# Mutating a minibinder against an Oceanirhabdus phosphoesterase

The target is a phosphoesterase from Oceanirhabdus, possibly a single domain of the full protein.

Target sequence: MKIAVLSDTHGNKSMMSRAVEKIQHCDVVIHLGDNDRDVEYLRRYIELPFHVVRGNCDFGSKAPNELLQHVGGKKILMTHGHKYNVKYSLMRLIYRGEEADADIILFGHTHAPMKEYNQNTLIMNPGSVGNPRMGPATIGLIEIKGEVIQSSIVEI

Starting binder: MPRLSEESIRELERLMEAGEFEEFKRRALEVMRELGEESGESGEAYLERKILLFGGSAEELFRSEENAYYVFKYLKHRYEKLRRRR

Every structure and binding effect described here is a prediction, and none has been measured.

## 1. Ser64 to aspartate

Carrying aspartate in place of Ser64, the binder is predicted to interact with the target more strongly than the starting design does. This binder position lies in a loop, where serine has no lasting contact with the target. Aspartate just grazes the target's Tyr88, which hardly explains the gain. It might help by steadying the loop, as aspartate often does near the start of a helix. The mutant becomes the running best.

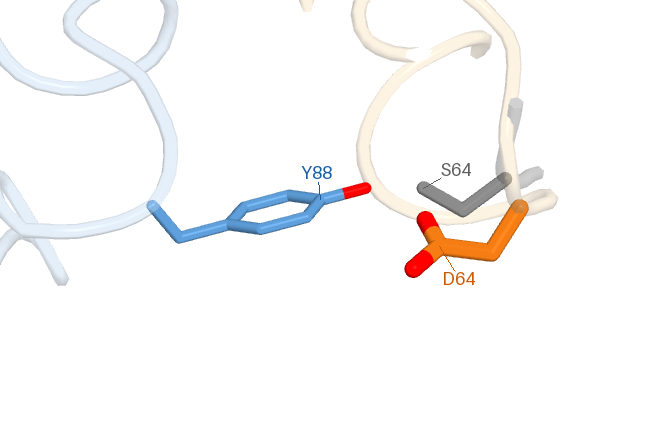
Aspartate in place of Ser64 near the target's Tyr88, with the old side chain in gray, the new one in orange and the target in blue. Dashes in these pictures mark polar contacts in a single prediction; some don't hold up in repeat predictions, and the text doesn't count them.

## 2. Val71 to isoleucine, Arg78 to asparagine

With isoleucine in place of Val71 and asparagine in place of Arg78, the modelled complex seems more loosely bound. Both positions are on the binder's fifth helix. Isoleucine rests against the target's Met91, as valine does. Arg78 lies along the target's Glu98 and forms a salt bridge with it, whereas the shorter, neutral asparagine offers only a hydrogen bond.

Elsewhere, the binder's Lys50 and Phe54 lose hydrogen bonds to the target's Gln119 and Met91, respectively, and its Tyr74 leaves the target's Ile94. The lost charge pair is a plausible cause, though this mutant cannot separate the two mutations. Neither is kept.

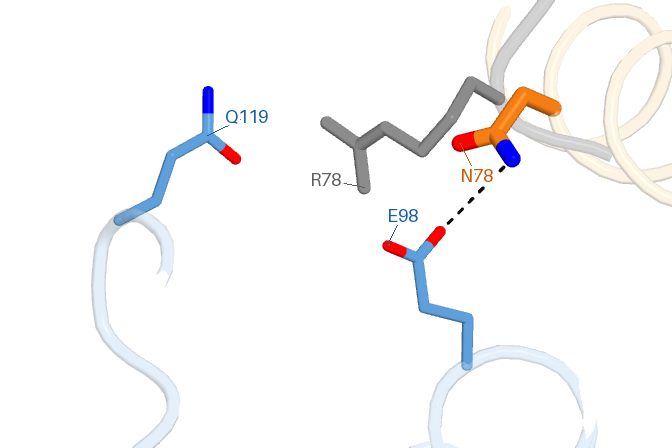
Asparagine in place of Arg78, with the target's Glu98 and Gln119.

## 3. Arg78 to asparagine, Lys81 to arginine

The predicted verdict on asparagine in place of Arg78, together with arginine in place of Lys81, is reduced binding. In the running best, both binder residues form salt bridges with the target's Glu98. Lys81 also hydrogen-bonds to that residue's backbone and pairs with the target's Asp101.

The mutant cannot be placed reliably on the target, so its contacts are unknown. Arginine preserves the charge at position 81, but the pair as a whole brings less positive charge to this acidic patch, which may matter. Both mutations are dropped.

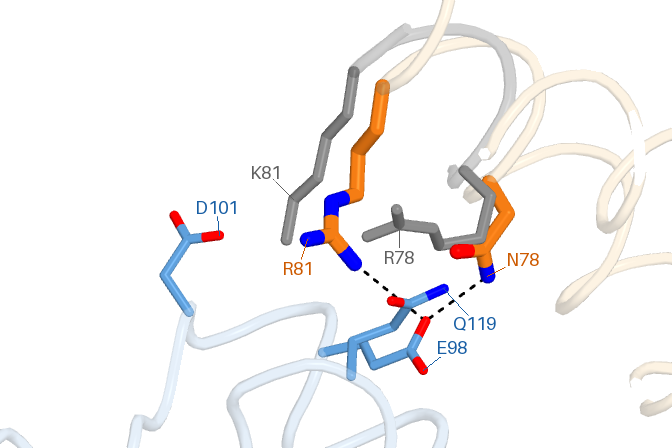
Arginine in place of Lys81 and asparagine in place of Arg78, with the target's Glu98, Asp101 and Gln119.

## 4. Lys73 to methionine

In the mutant with methionine in place of Lys73, predicted recognition of the target is poorer. On the binder's fifth helix, lysine leans against the target's Tyr95, and methionine does the same, so the contacts do not account for the difference. Perhaps the positive charge matters as well as the long chain, since an amino group can interact favorably with an aromatic ring. Lys73 stays.

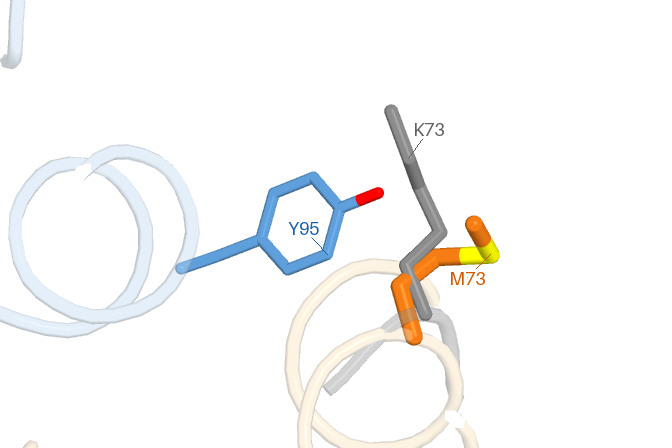
Methionine in place of Lys73, beside the target's Tyr95.

## 5. Glu60 to arginine, Arg63 to alanine

The mutant with arginine in place of Glu60 and alanine in place of Arg63 is set against the running best, and its computed binding is superior. These positions on the binder's fourth helix trade roles at the target's Tyr88. Beforehand, Arg63 lies against the tyrosine and Glu60 only skims it. Afterwards, Ala63 does the skimming, and Arg60 hydrogen-bonds to it through the binder's backbone.

Farther off, the binder's Tyr74 gains a hydrogen bond to the target's Asn118, and its Arg78 reaches the target's Gln119. The binder may be settling into a better fit, though neither mutation can be credited alone. Both join Asp64 in the running best.

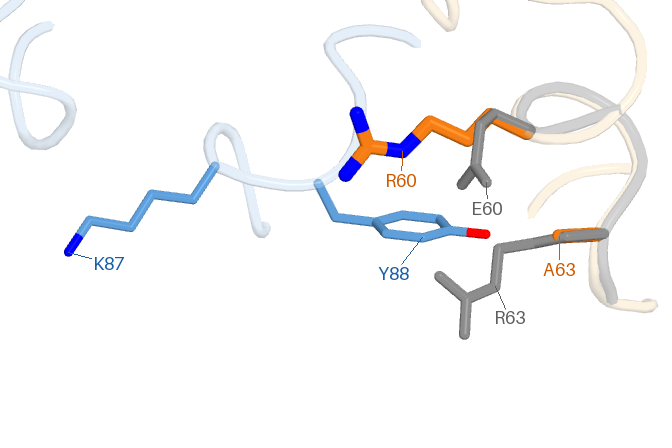
Arginine in place of Glu60 and alanine in place of Arg63, with the target's Lys87 and Tyr88.

## 6. Phe54 to glutamine

The binder with glutamine in place of Phe54 is a far weaker predicted hit than the running best. Phe54, on the binder's third helix, nestles against the target's Met91, Ile94 and Asn118, while its backbone hydrogen-bonds to the target's Ser89, Leu90 and Met91.

No trustworthy bound arrangement emerges for the mutant. A flexible, polar amide is probably a poor substitute for a broad hydrophobic ring on this largely greasy patch. Phe54 is retained.

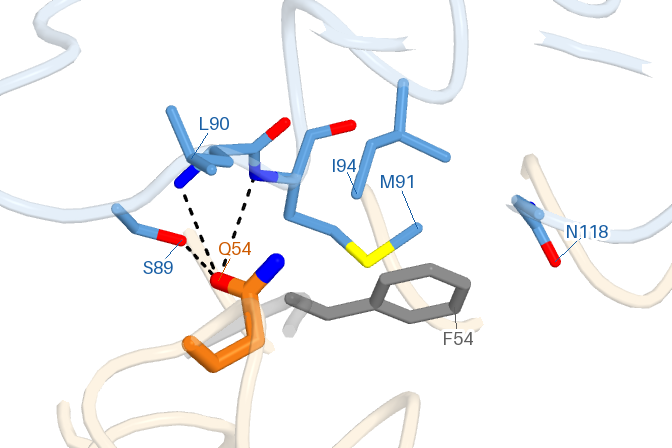
Glutamine in place of Phe54, with the target's Ser89, Leu90, Met91, Ile94 and Asn118.

## 7. Glu66 to aspartate, Tyr74 to methionine

Carrying aspartate in place of Glu66 and methionine in place of Tyr74, the binder is expected to interact far more weakly than the running best. On the binder's fifth helix, Glu66 forms a salt bridge with the target's Arg92. Tyr74 covers the target's Met91, Ile94 and Glu98 and hydrogen-bonds to its Asn118.

How the mutant would dock is uncertain. Aspartate keeps the charge with less reach, and methionine lacks both ring and hydroxyl, so either could be responsible. Neither is carried forward.

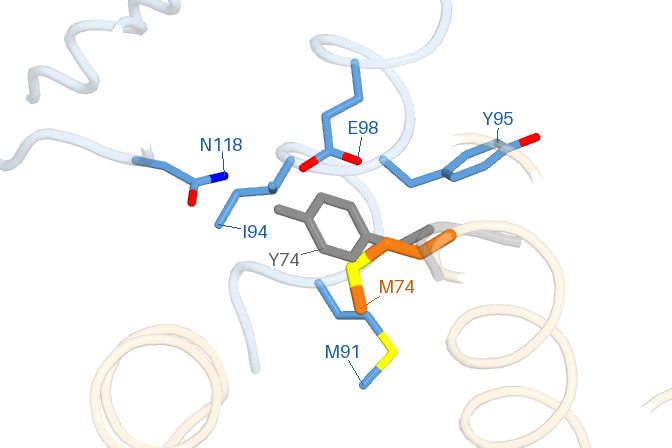
Methionine in place of Tyr74, with the target's Met91, Ile94, Tyr95, Glu98 and Asn118.

## 8. Lys73 to threonine

With threonine in place of Lys73, the predicted complex seems much more loosely bound. The mutant has no dependable placement, so whether it still meets the target's Tyr95 is unknown. Threonine lacks lysine's charge, as methionine does, but it is also short and branched near the backbone, which suits helices poorly. That could explain the larger loss here. The running best keeps its lysine.

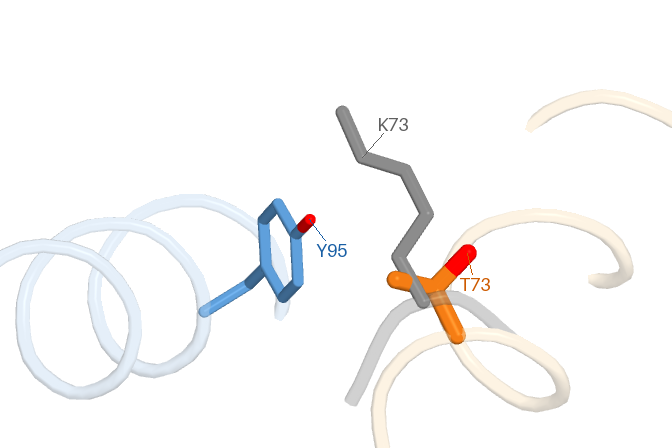
Threonine in place of Lys73, with the target's Tyr95.

## 9. Leu29 to methionine

The computed verdict on methionine in place of Leu29 is essentially unchanged binding. Neither side chain, on the binder's second helix, makes steady contact with the target, and one hydrophobic residue replaces another of similar size. The binder's Arg78 slips away from the target's Gln119 at no apparent cost. The mutation is not adopted.

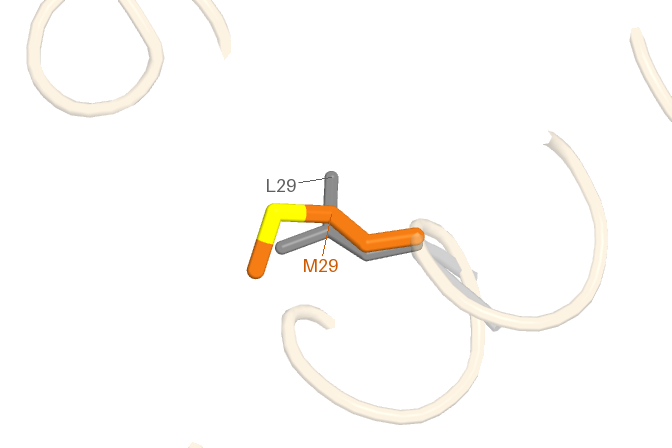
Methionine in place of Leu29, with no target residue near enough to be drawn.

## 10. Phe54 to valine

In the mutant with valine in place of Phe54, modelled recognition of the target is far poorer. Valine keeps the backbone hydrogen bonds to the target's Ser89 and Leu90 and still touches its Met91. However, it misses the target's Ile94 and Asn118 and loses the backbone bond to Met91. The binder's Lys50 and Arg78 also let go of the target's Gln119, and its Tyr74 no longer bonds to Asn118.

Taken with the glutamine mutant, this suggests that the site needs bulk as well as hydrophobicity. Phe54 remains.

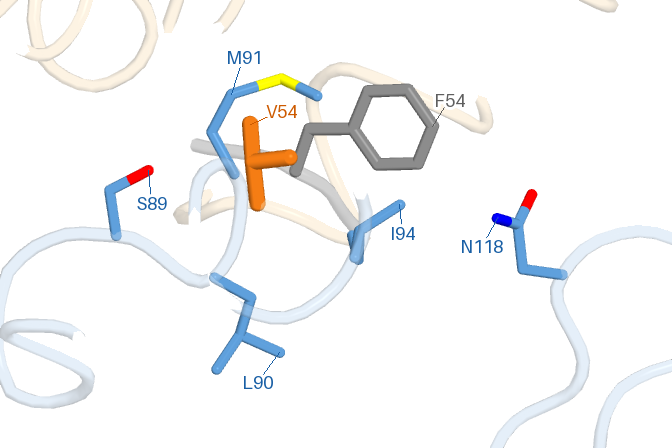
Valine in place of Phe54, with the target's Ser89, Leu90, Met91, Ile94 and Asn118.

## 11. Tyr46 to arginine, Tyr70 to isoleucine

Set against the running best, the mutant with arginine in place of Tyr46 and isoleucine in place of Tyr70 shows far inferior predicted binding. Tyr46, on the binder's third helix, only brushes the target's Gln119, and arginine finds no steady partner. Tyr70, on the fifth helix, lies against the target's Arg92 and Tyr95, while isoleucine keeps Arg92 but exchanges Tyr95 for Met91.

The binder's Arg60 and His77 gain hydrogen bonds to the target's backbone, while its Lys50 and Asn67 lose theirs to the target's Gln119 and Ser89. Giving up the aromatic contact with Tyr95 may be costly, but Arg46 could share the blame. Both mutations are discarded.

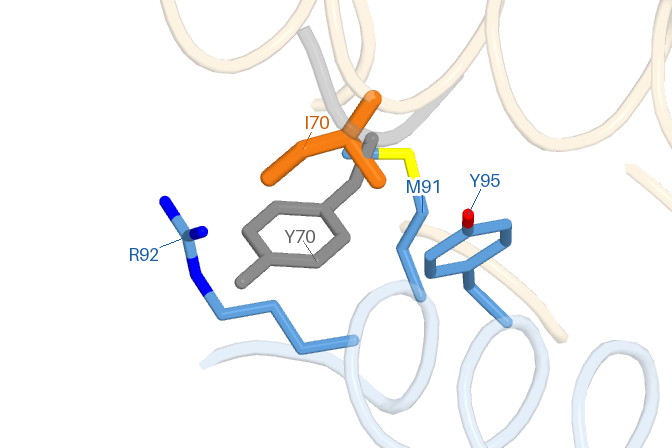
Isoleucine in place of Tyr70, with the target's Met91, Arg92 and Tyr95.

## 12. Tyr46 to phenylalanine, Tyr74 to aspartate

With phenylalanine in place of Tyr46 and aspartate in place of Tyr74, the binder is a much weaker computed hit than the running best. Its position on the target is unresolved.

The first mutation merely removes a hydroxyl at the edge of the interface. The second takes a ring off the target's Met91 and Ile94 and would put a negative charge near its Glu98. That makes Asp74 the likelier cause, although it is not tested alone. The running best is unchanged.

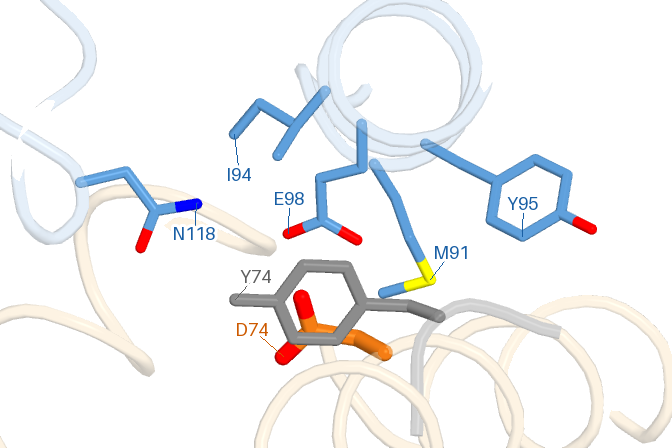
Aspartate in place of Tyr74, with the target's Met91, Ile94, Tyr95, Glu98 and Asn118.

## 13. Arg78 to asparagine

Carrying only asparagine in place of Arg78, the binder forms a far weaker predicted interaction than the running best. The salt bridge to the target's Glu98 again becomes a hydrogen bond, and contact with its Gln119 goes. The binder's Lys50, Phe54 and Tyr74 also lose touch with the target's Gln119, Asn118 and Ile94, respectively.

This isolates the mutation shared by mutants 2 and 3, albeit in a newer background. Arginine's length and charge both seem to matter, and Arg78 stays.

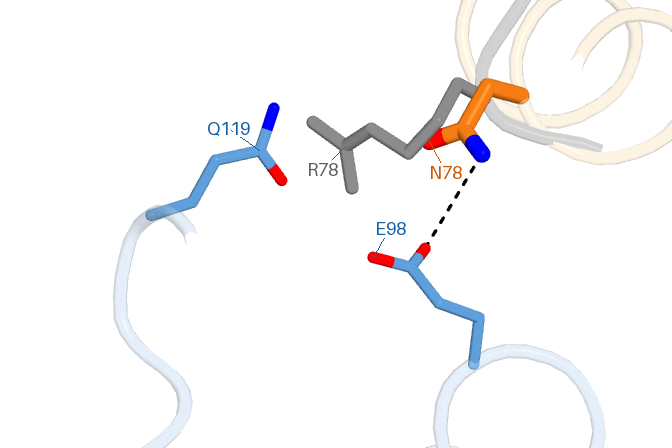
Asparagine in place of Arg78, with the target's Glu98 and Gln119.

## 14. Tyr46 to methionine

With methionine in place of Tyr46, the modelled complex seems more tightly bound. Methionine has no steady target contact and gives up tyrosine's faint touch on the target's Gln119. The gains appear nearby: the binder's Ser39 hydrogen-bonds to Gln119, and its Glu41 settles against that residue and bonds to its backbone. The binder's Lys50, meanwhile, releases Gln119.

A slimmer, flexible, uncharged side chain may let the neighboring loop approach the target. Met46 enters the running best.

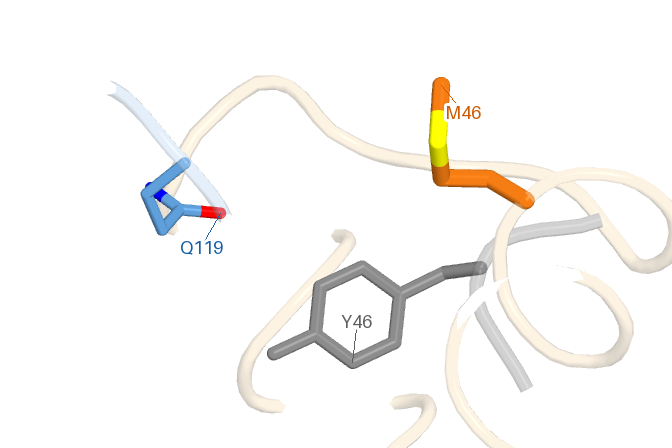
Methionine in place of Tyr46, with the target's Gln119.

## 15. Glu34 to leucine

For leucine in place of Glu34, the predicted verdict is binding about the same as that of the running best. This position on the binder's second helix has no lasting target contact with either residue, which probably explains why removing a charge matters so little. Glu34 is left in place.

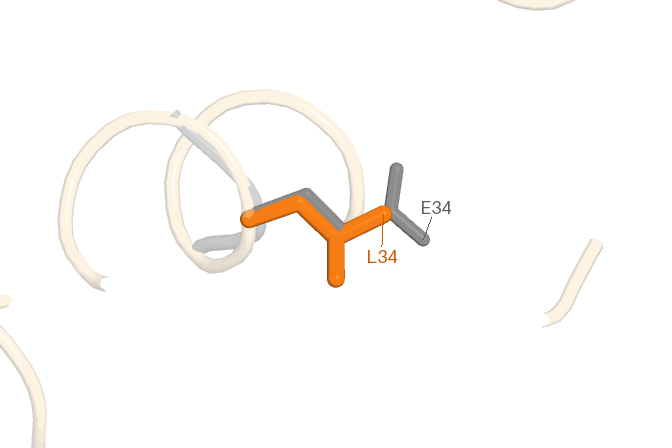
Leucine in place of Glu34, with no target residue close enough to appear.

## 16. Leu61 to alanine

In the mutant with alanine in place of Leu61, computed recognition of the target is much poorer. Leu61 reaches from the binder's fourth helix to the target's Met91, which the binder's Phe54, Val71 and Tyr74 also touch. The mutant yields no reliable model of the complex. Trimming leucine to a methyl group plausibly leaves a hole in this hydrophobic cluster and may loosen the binder's own fold. Leu61 is kept.

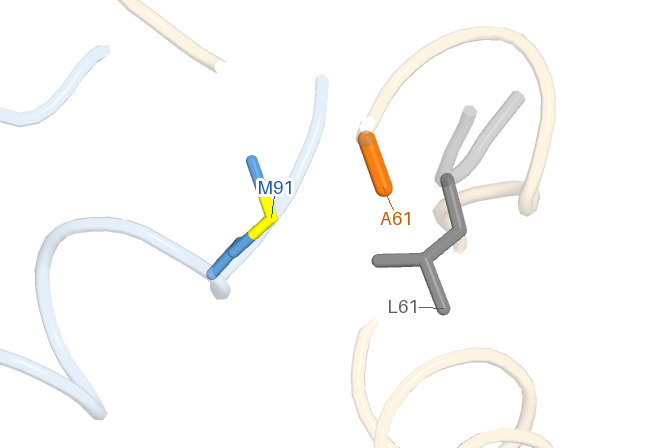
Alanine in place of Leu61, with the target's Met91.

## 17. Glu41 to lysine, Glu66 to leucine

When the mutant with lysine in place of Glu41 and leucine in place of Glu66 is compared with the running best, its predicted binding is far inferior. In the binder's loop, lysine loses Glu41's hold on the target's Gln119, and the hydrogen bond from the binder's Ser39 goes too. Leu66 touches the target's Arg92 but cannot form glutamate's salt bridge. Polar links vanish at separate sites, and either loss could drive the result. Neither mutation is kept.

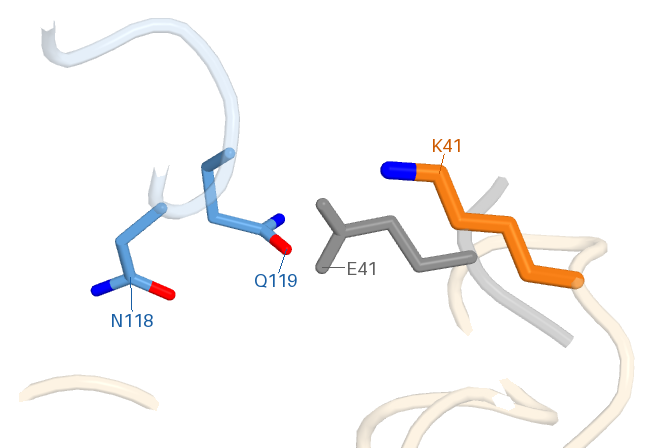
Lysine in place of Glu41, with the target's Asn118 and Gln119.

## The best design

Mutant 14 is the overall best, with methionine in place of Tyr46, arginine in place of Glu60, alanine in place of Arg63 and aspartate in place of Ser64. It is predicted to bind far better than the starting design, and its interface is modelled with confidence.

Final binder: MPRLSEESIRELERLMEAGEFEEFKRRALEVMRELGEESGESGEAMLERKILLFGGSAERLFADEENAYYVFKYLKHRYEKLRRRR

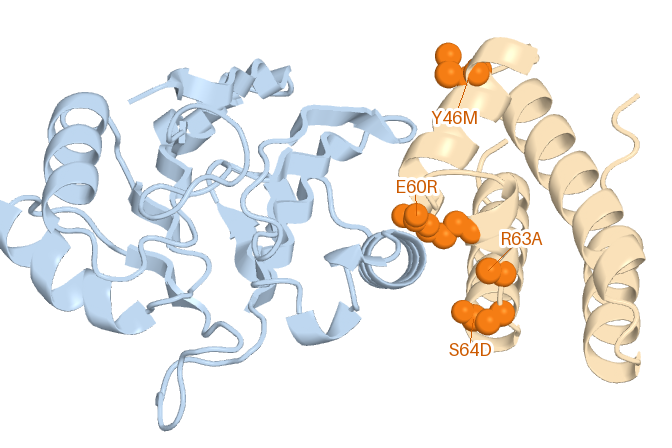
The whole final complex, with the target in pale blue, the binder in pale orange and the side chains that differ from the start as orange spheres.

## What this target wants from a binder

The predictions favor large hydrophobic side chains around the target's Met91 and Ile94. The binder's Phe54 and Leu61 have the clearest support, since replacing either alone is very costly. Its Leu53, Val71 and Tyr74 complete the patch, though none is mutated alone.

Around that core, the models favor long, positive binder residues: Arg78 and Lys81 toward the target's Glu98, with Lys81 also reaching Asp101, and Lys73 against the target's Tyr95. They also appear to prefer the binder's aromatic Tyr70 beside Tyr95 and its acidic Glu66 opposite the target's Arg92. The evidence for Glu66, Tyr70 and Lys81 comes only from paired mutations.

The predicted gains all come from the rim. Near the target's Tyr88, the models favor Asp64 and the Arg60 and Ala63 pair on the binder. Near the target's Gln119, they favor Met46, which seems to let the binder's Ser39 and Glu41 form hydrogen bonds.

The predictions argue against shrinking the hydrophobic core, making it polar, or shortening and neutralizing the charged residues around it. The mutations tried away from the interface, at binder positions 29 and 34, make little difference.